# Side-chain swaps in a nanobody against dynein light chain

The target is dynein light chain from Didymodactylos carnosus.

Target sequence: MSSIKSTSSSHVKASEMNSRMEQDAVEVAREALSRASSEREAAEHIKRHFDQKHRPNNWSCIVGRNFGSYVSYAQDHFINFSVGPTDVLLFRNS

Starting nanobody, numbered sequentially rather than by an antibody scheme: DVQLVESGGGLVQPGGSLRLSCAASESIINKYRMAWYRQGPGEQRELVAVIYYNGGIKYADSVKGRFTISRDNAKNMVYLLMSNLRPEDTAVYYCNRRRDDPWGQGTQVTVSS

Backbone model:
């Protein structure tokens, strides 16, 4: 496994996504976290990307550190991962 | 990247039992939904059982009450305990984590007298 010098490492904590969608989630999260001025802004960027690219448009995203979560989600549309010290929860509402 | 290897298949008489195993090359069994599929001769691959990352379980109607999916996170293993086997359960069985991951070689289960 190679590391990318310009980005923090990412680690999947739980996933019920296919590999294409999982890769997209990680990539957009890295971009959003590198550019956003706040965790809320990063979460909005990720959510909007998924709404546009992965229909239907009913995605939710939470970005932060040291949070617990337990949510309902549409089958096969859930991921929880980290980018560096930041946790991202991304799922589509059912 | 992650390799999944199926084993435990064989020839068994109707009414018999087998336990299939799916060994993962990395410690990922509790992070992903894991599923068993099967493909009989001339048939399309079909879902048999799913265990979700949070422990929820779902079975195909054709195997409900006869098959049990489980996992052992310490051993990086997913299991399918098959009981009361029938000739129509004859198939190659595959384990899988992400729907678009490549399929392994599978393990053959043959139920005949």
């Amino acid at each position: 496994m190679s590391s990318i010098k310009s980005t923090s490492s990412s680690h999947v904590k739980a996933s019920e996504m296919n590999s294409r969608m999982e890769q997209d989630a990680v990539e957009v999260a890295r971009e959003a976290l590198s550019r956003a001025s706040s965790e809320r802004e990063a979460a909005e960027h990720i959510k909007r990307h998924f709404d546009q690219k992965h229909r239907p448009n009913n995605w939710s995203c939470i970005v932060g550190r040291n949070f617990g979560s337990y949510v309902s989600y549409a089958q096969d549309h859930f991921i929880n991962f980290s980018v560096g010290p930041t946790d991202v929860l991304l799922f589509r509402n059912s | 990247d992650v390799q999944l290897v199926e084993s435990g298949g064989g020839l068994v008489q109707p009414g018999g039992s087998l336990r299939l195993s799916c060994a993962a090359s990395e410690s990922i069994i509790n992070k992903y939904r894991m599923a068993w599929y099967r493909q009989g001769p001339g048939e399309q691959r079909e879902l048999v059982a799913v265990i979700y990352y949070n422990g929820g379980i779902k079975y195909a109607d054709s195997v409900k009450g006869r098959f049990t999916i489980s996992r052992d996170n310490a051993k990086n293993m997913v299991y399918l305990l098959m009981s009361n086997l029938r000739p129509e359960d004859t198939a190659v069985y595959y384990c899988n984590r992400r729907r678009d991951d490549p399929w392994g070689q599978g393990t053959q289960v043959t139920v005949s007298s």

All structures and binding effects here come from computation, not from measurement.

## Step 1: Y53S

Y53S, in the binder's CDR2, comes out ahead of the starting design in the prediction. Tyr53 lies against the target's Ala14, Glu16, Tyr73 and Phe78, with a backbone hydrogen bond to Glu16. Serine only grazes Ala14 and Ser15. Lost contacts alone cannot explain a gain, but a smaller side chain may let the loop settle more easily. The variant becomes the running best.

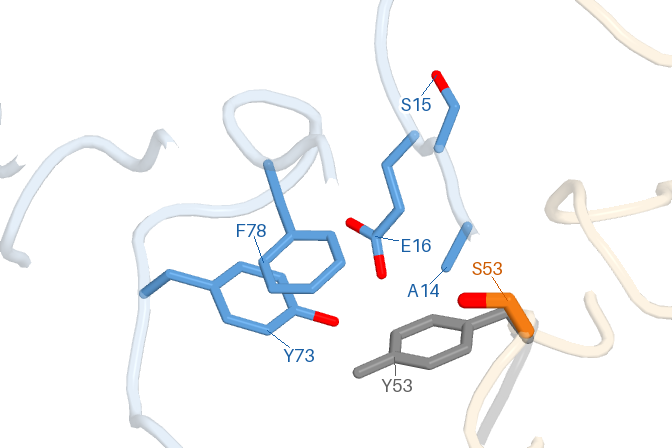
Y53S with target Ala14, Ser15, Glu16, Tyr73 and Phe78, showing the old side chain in gray, the new in orange and the target's residues in blue. Dashes in these pictures mark polar contacts in a single prediction; the text follows the consensus of the predictions, so the two can differ.

## Step 2: Y32F

The predicted effect of Y32F, in CDR1, is strongly negative. Tyr32 rests on the target's Val12 and Ser15 and hydrogen-bonds to Glu22. With phenylalanine, the model cannot place the binder reliably. Only the hydroxyl has gone, which suggests that its bond to the carboxylate matters greatly. Tyrosine stays.

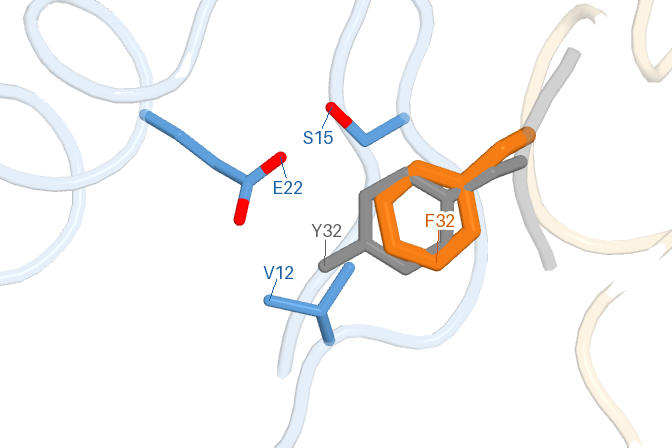
Y32F with target Val12, Ser15 and Glu22.

## Step 3: D100P

D100P, in CDR3, falls far behind the running best in the prediction. Asp100 touches the target's Asn18 and Ser19, hydrogen-bonding to Ser19 itself and to the backbone of Ser19 and Arg20. These two are helical, and aspartate is well suited to capping exposed amides at a helix's start. Proline's side chain cannot do this, and no dependable complex emerges.

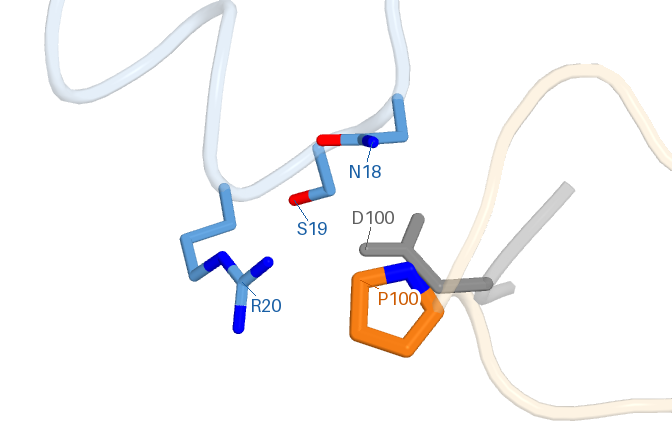
D100P with target Asn18, Ser19 and Arg20.

## Step 4: Y52I

With Y52I, in CDR2, the design is expected to be a stronger binder. Both tyrosine and isoleucine lean on the target's loop residue Glu16, so the contacts do not explain the difference. A compact, beta-branched side chain may simply fit better here. Ile52 joins Ser53 in the running best.

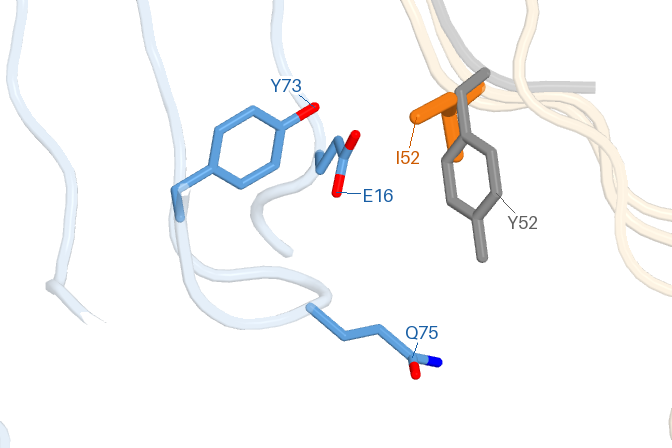
Y52I with target Glu16, Tyr73 and Gln75.

## Step 5: Y32T

Y32T is far inferior by the score, and the binder's placement becomes uncertain. Threonine has a hydroxyl, but on a much shorter side chain. It probably cannot span the target's Val12 and Ser15 and still reach Glu22 as Tyr32 does.

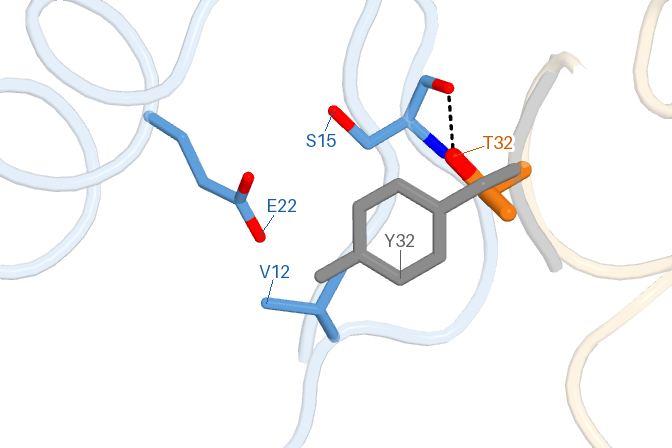
Y32T with target Val12, Ser15 and Glu22.

## Step 6: Y32A

Y32A is expected to give a much weaker binder. Alanine removes both the ring that covers the target's Val12 and Ser15 and the hydroxyl that meets Glu22. The model finds no convincing arrangement, consistent with Tyr32 acting as an anchor.

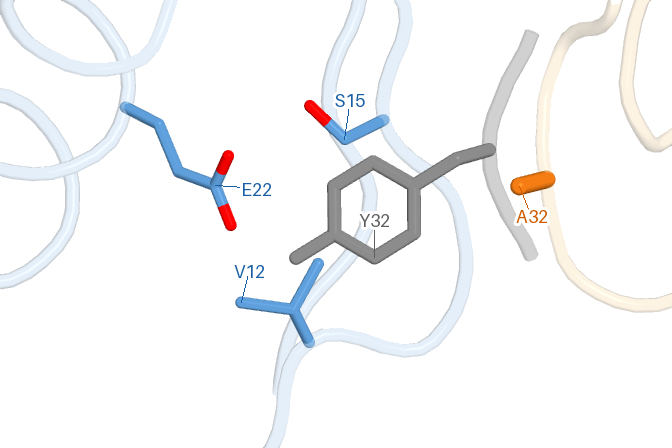
Y32A with target Val12, Ser15 and Glu22.

## Step 7: G56A

For G56A, in CDR2, the predicted effect is positive. Neither glycine nor alanine stays in contact with the target, so the interface offers no direct explanation. Alanine allows fewer backbone conformations and may steady the loop. The running best now carries Y52I/Y53S/G56A.

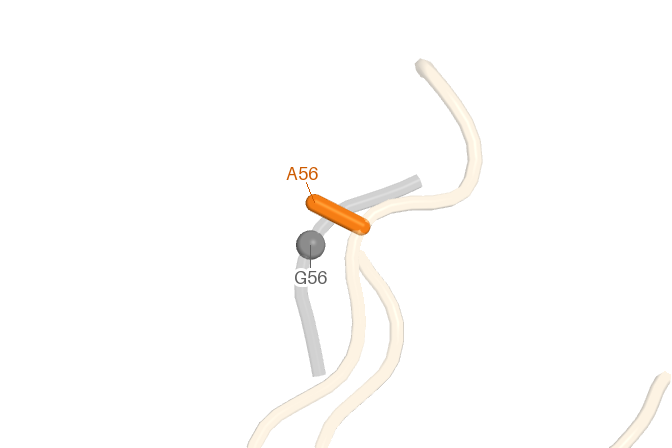
G56A, with no target residue close enough to be drawn.

## Step 8: D100S

The prediction puts D100S far behind, with no trustworthy binding geometry. Serine can also cap a helix, but it is shorter than aspartate and uncharged. A lone hydroxyl seems unable to replace the carboxylate's hydrogen bonds around the target's Ser19 and Arg20.

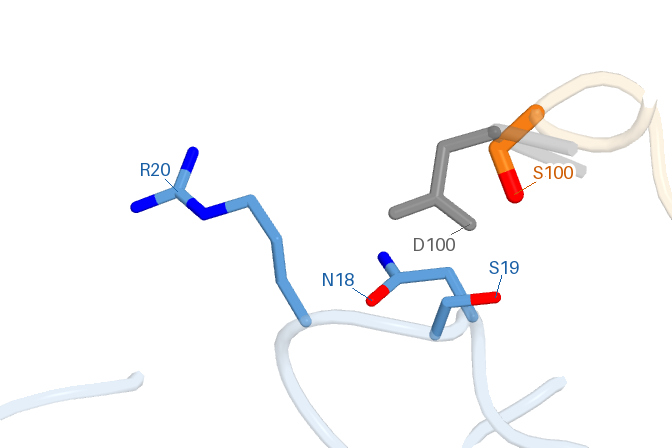
D100S with target Asn18, Ser19 and Arg20.

## Step 9: R98K

By the score, R98K in CDR3 is greatly inferior. Arg98 runs along the target's Asn18 and Ser19 and forms a salt bridge with Glu22. Lysine keeps the charge, yet the complex is no longer well defined. The site may need arginine's longer reach and flat guanidinium group, which can engage both oxygens of a carboxylate.

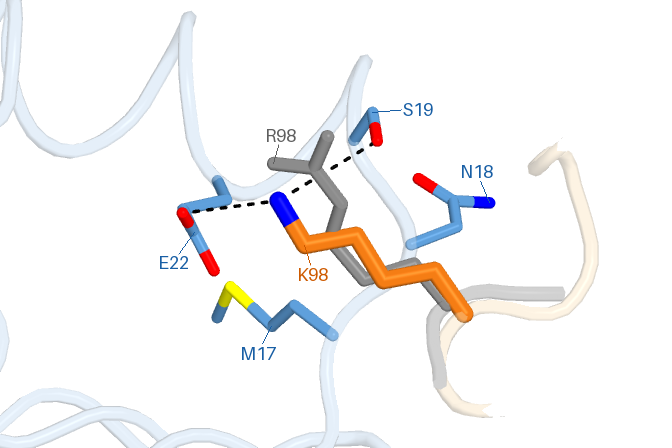
R98K with target Met17, Asn18, Ser19 and Glu22.

## Step 10: D100E

D100E has a large negative predicted effect. Glutamate retains the carboxylate that Asp100 presents to the target's Ser19 and Arg20, but adds a methylene, and the binder finds no reliable position. Together with the proline and serine results, this suggests that length matters as well as charge.

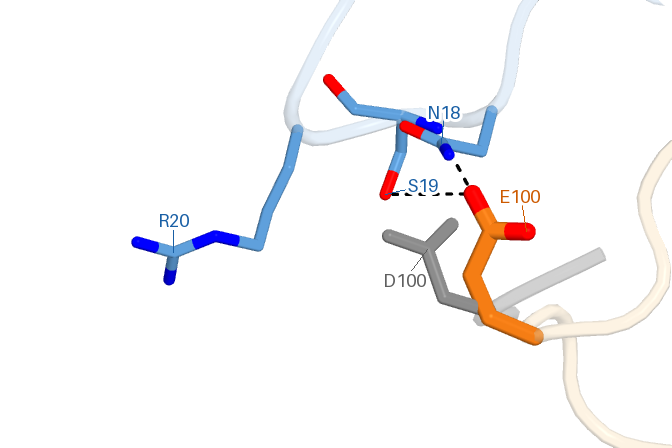
D100E with target Asn18, Ser19 and Arg20.

## Step 11: R98E

A much weaker binder is expected from R98E. The swap puts a negative charge where Arg98 pairs with the target's Glu22, plausibly turning attraction into repulsion. The modelled complex is too uncertain for new contacts to be read.

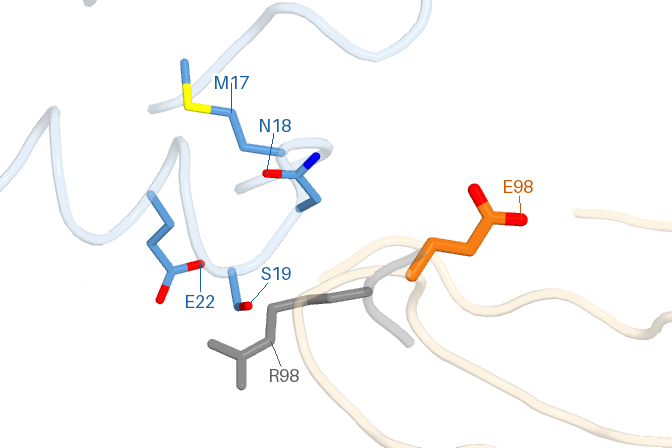
R98E laid onto the earlier design's pose, with target Met17, Asn18, Ser19 and Glu22.

## Step 12: R98L

R98L comes out far behind in the prediction. Leucine cannot form arginine's salt bridge to the target's Glu22, and instead touches Met17, Asn18 and Asp76. The interface rearranges around it. The binder's Arg97 takes over Glu22 and hydrogen-bonds to the Met17 backbone, while its Arg33 replaces Arg99 as the salt-bridge partner of Asp76. Binder Ser53 also leaves target Ala14. The substitute pairings apparently do not make up for the original ones.

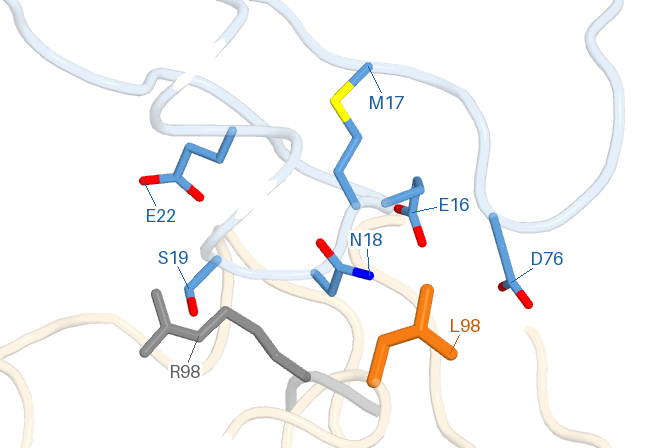
R98L with target Glu16, Met17, Asn18, Ser19, Glu22 and Asp76.

## Step 13: Y32H

The score rates Y32H as far inferior to the running best. Histidine is aromatic and can donate a hydrogen bond, but here it only brushes the target's Val12, Ser15 and Glu22, and the bond to Glu22 is gone. Its smaller ring probably lacks tyrosine's reach.

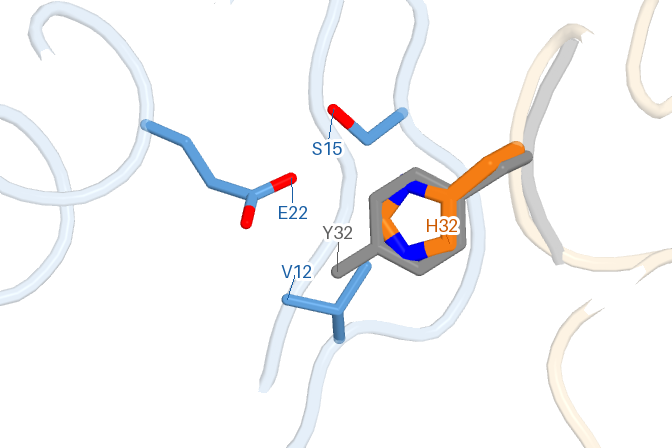
Y32H with target Val12, Ser15 and Glu22.

## Step 14: R33I

The predicted effect of R33I, in CDR1, is sharply negative. In the running best, Arg33 lies against the target's Glu16 and makes a backbone-to-backbone hydrogen bond with Ser15. Isoleucine could in principle keep that bond, but no credible complex results. A long, positive side chain probably suits the acidic Glu16 better than a branched hydrocarbon does.

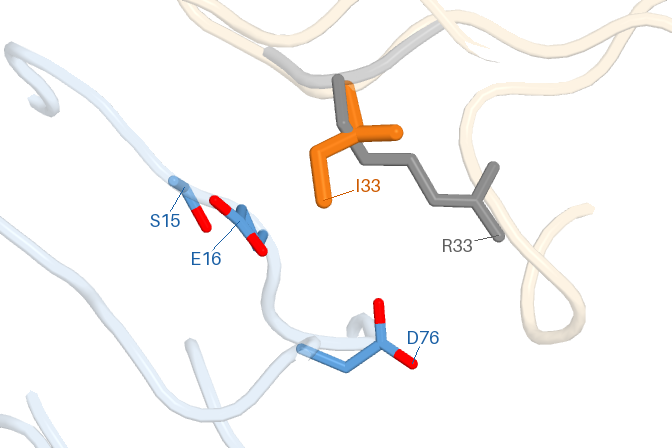
R33I laid onto the earlier design's pose, with target Ser15, Glu16 and Asp76.

## Step 15: R98Y

With R98Y, the design is expected to bind much more weakly, and its position on the target is unresolved. Tyrosine offers bulk and a hydroxyl but cannot reproduce Arg98's salt bridge to the target's Glu22. Like the other swaps here, it points to a need for both arginine's charge and its shape.

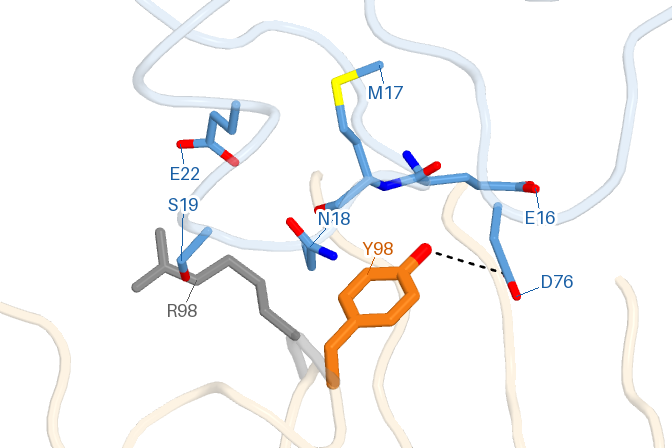
R98Y with target Glu16, Met17, Asn18, Ser19, Glu22 and Asp76.

## Step 16: I52M

I52M trails the running best by a wide margin in the prediction. Methionine still touches the target's Glu16, while the binder's neighboring Ser53 gains a hydrogen bond to Glu16 and loses contact with Ala14. This modest exchange hardly explains so large a drop. Methionine, longer than isoleucine as tyrosine is, may seat CDR2 less well.

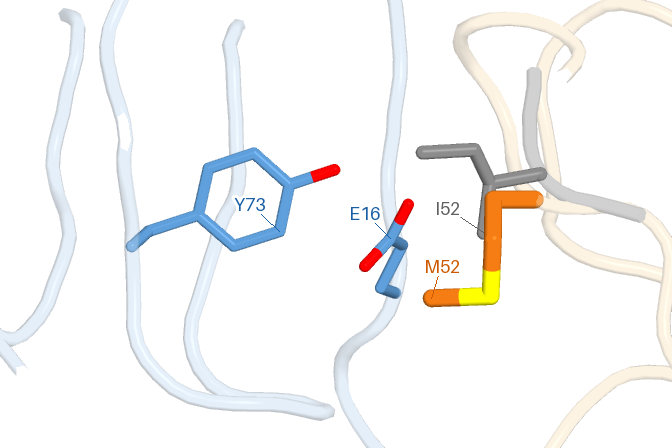
I52M with target Glu16 and Tyr73.

## Step 17: S53L

S53L has a strongly negative predicted effect. Ser53 now touches just the target's Ala14, whereas leucine also reaches Ser15, Glu16 and Phe78 and restores the backbone hydrogen bond to Glu16. Meanwhile, the binder's Arg33 loses its backbone bond with Ser15, and its Ile52 comes away from Glu16. As may be true of the original tyrosine, bulk here seems to win local contacts at the expense of the surrounding fit.

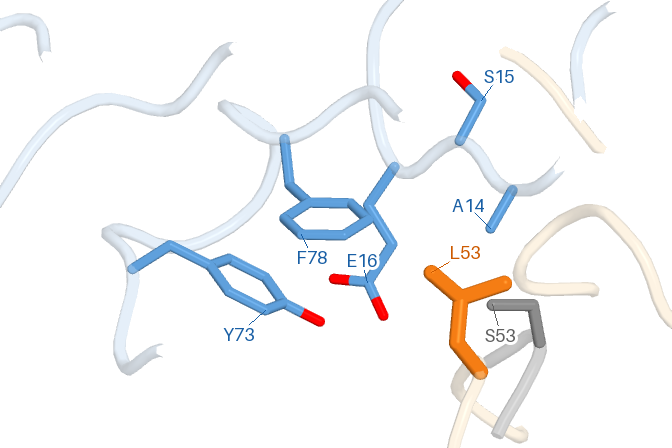
S53L with target Ala14, Ser15, Glu16, Tyr73 and Phe78.

## Step 18: Y32L

Y32L is much inferior by the score. Leucine could offer a nonpolar surface to the target's Val12, but it has no way to hydrogen-bond to Glu22, and the model settles on no reliable complex. Tyr32 remains in the running best.

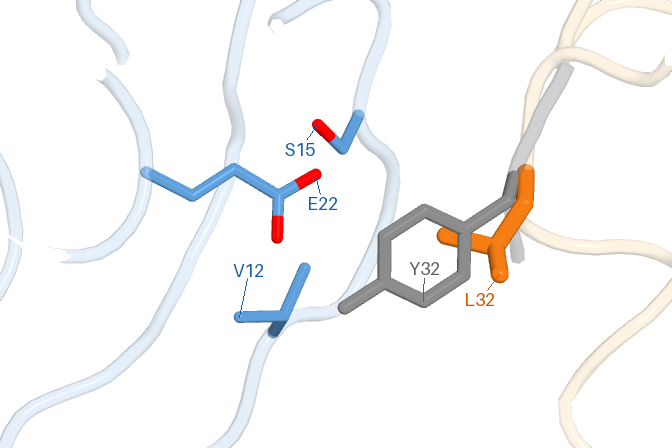
Y32L with target Val12, Ser15 and Glu22.

## What this target wants from a binder

The best design overall carries Y52I/Y53S/G56A, all in CDR2. It comes out far ahead of the start in the prediction, and its interface is modelled with moderate confidence.

Final sequence: DVQLVESGGGLVQPGGSLRLSCAASESIINKYRMAWYRQGPGEQRELVAVIISNGAIKYADSVKGRFTISRDNAKNMVYLLMSNLRPEDTAVYYCNRRRDDPWGQGTQVTVSS

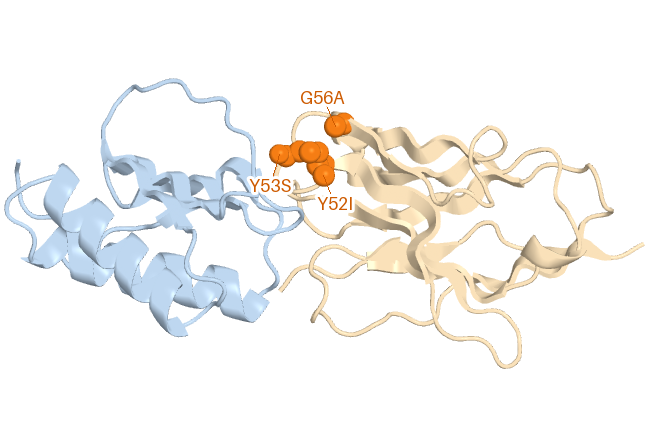
The whole final complex, with the target in pale blue, the binder in pale orange and the side chains that differ from the start as orange spheres.

The predictions favor a binder that follows the target from the strand at Val12 to Ser15, across the Glu16 to Asn18 loop, and onto the helix bearing Ser19, Arg20 and Glu22. Binder Tyr32 and Arg98 converge on Glu22, the first apparently needing both ring and hydroxyl, the second its guanidinium group. Binder Asp100 supplies a short carboxylate for Ser19 and the helix backbone. Even the conservative swaps Y32F, R98K and D100E are heavily disfavored.

Binder Arg33, which lies along Glu16 and bonds to the Ser15 backbone, is preferred over isoleucine. The binder's Lys31 also touches Lys13 and bonds to the Ser15 backbone, and its Arg99 forms a salt bridge with Asp76, though neither is tested by a swap.

In CDR2, the predictions favor compact side chains: isoleucine at 52 against Glu16, serine at 53 beside Ala14, and alanine rather than glycine at 56, off the interface. They argue against longer residues at 52 and bulk at 53, even when these add contacts, and against disturbing the polar anchors in CDR1 and CDR3.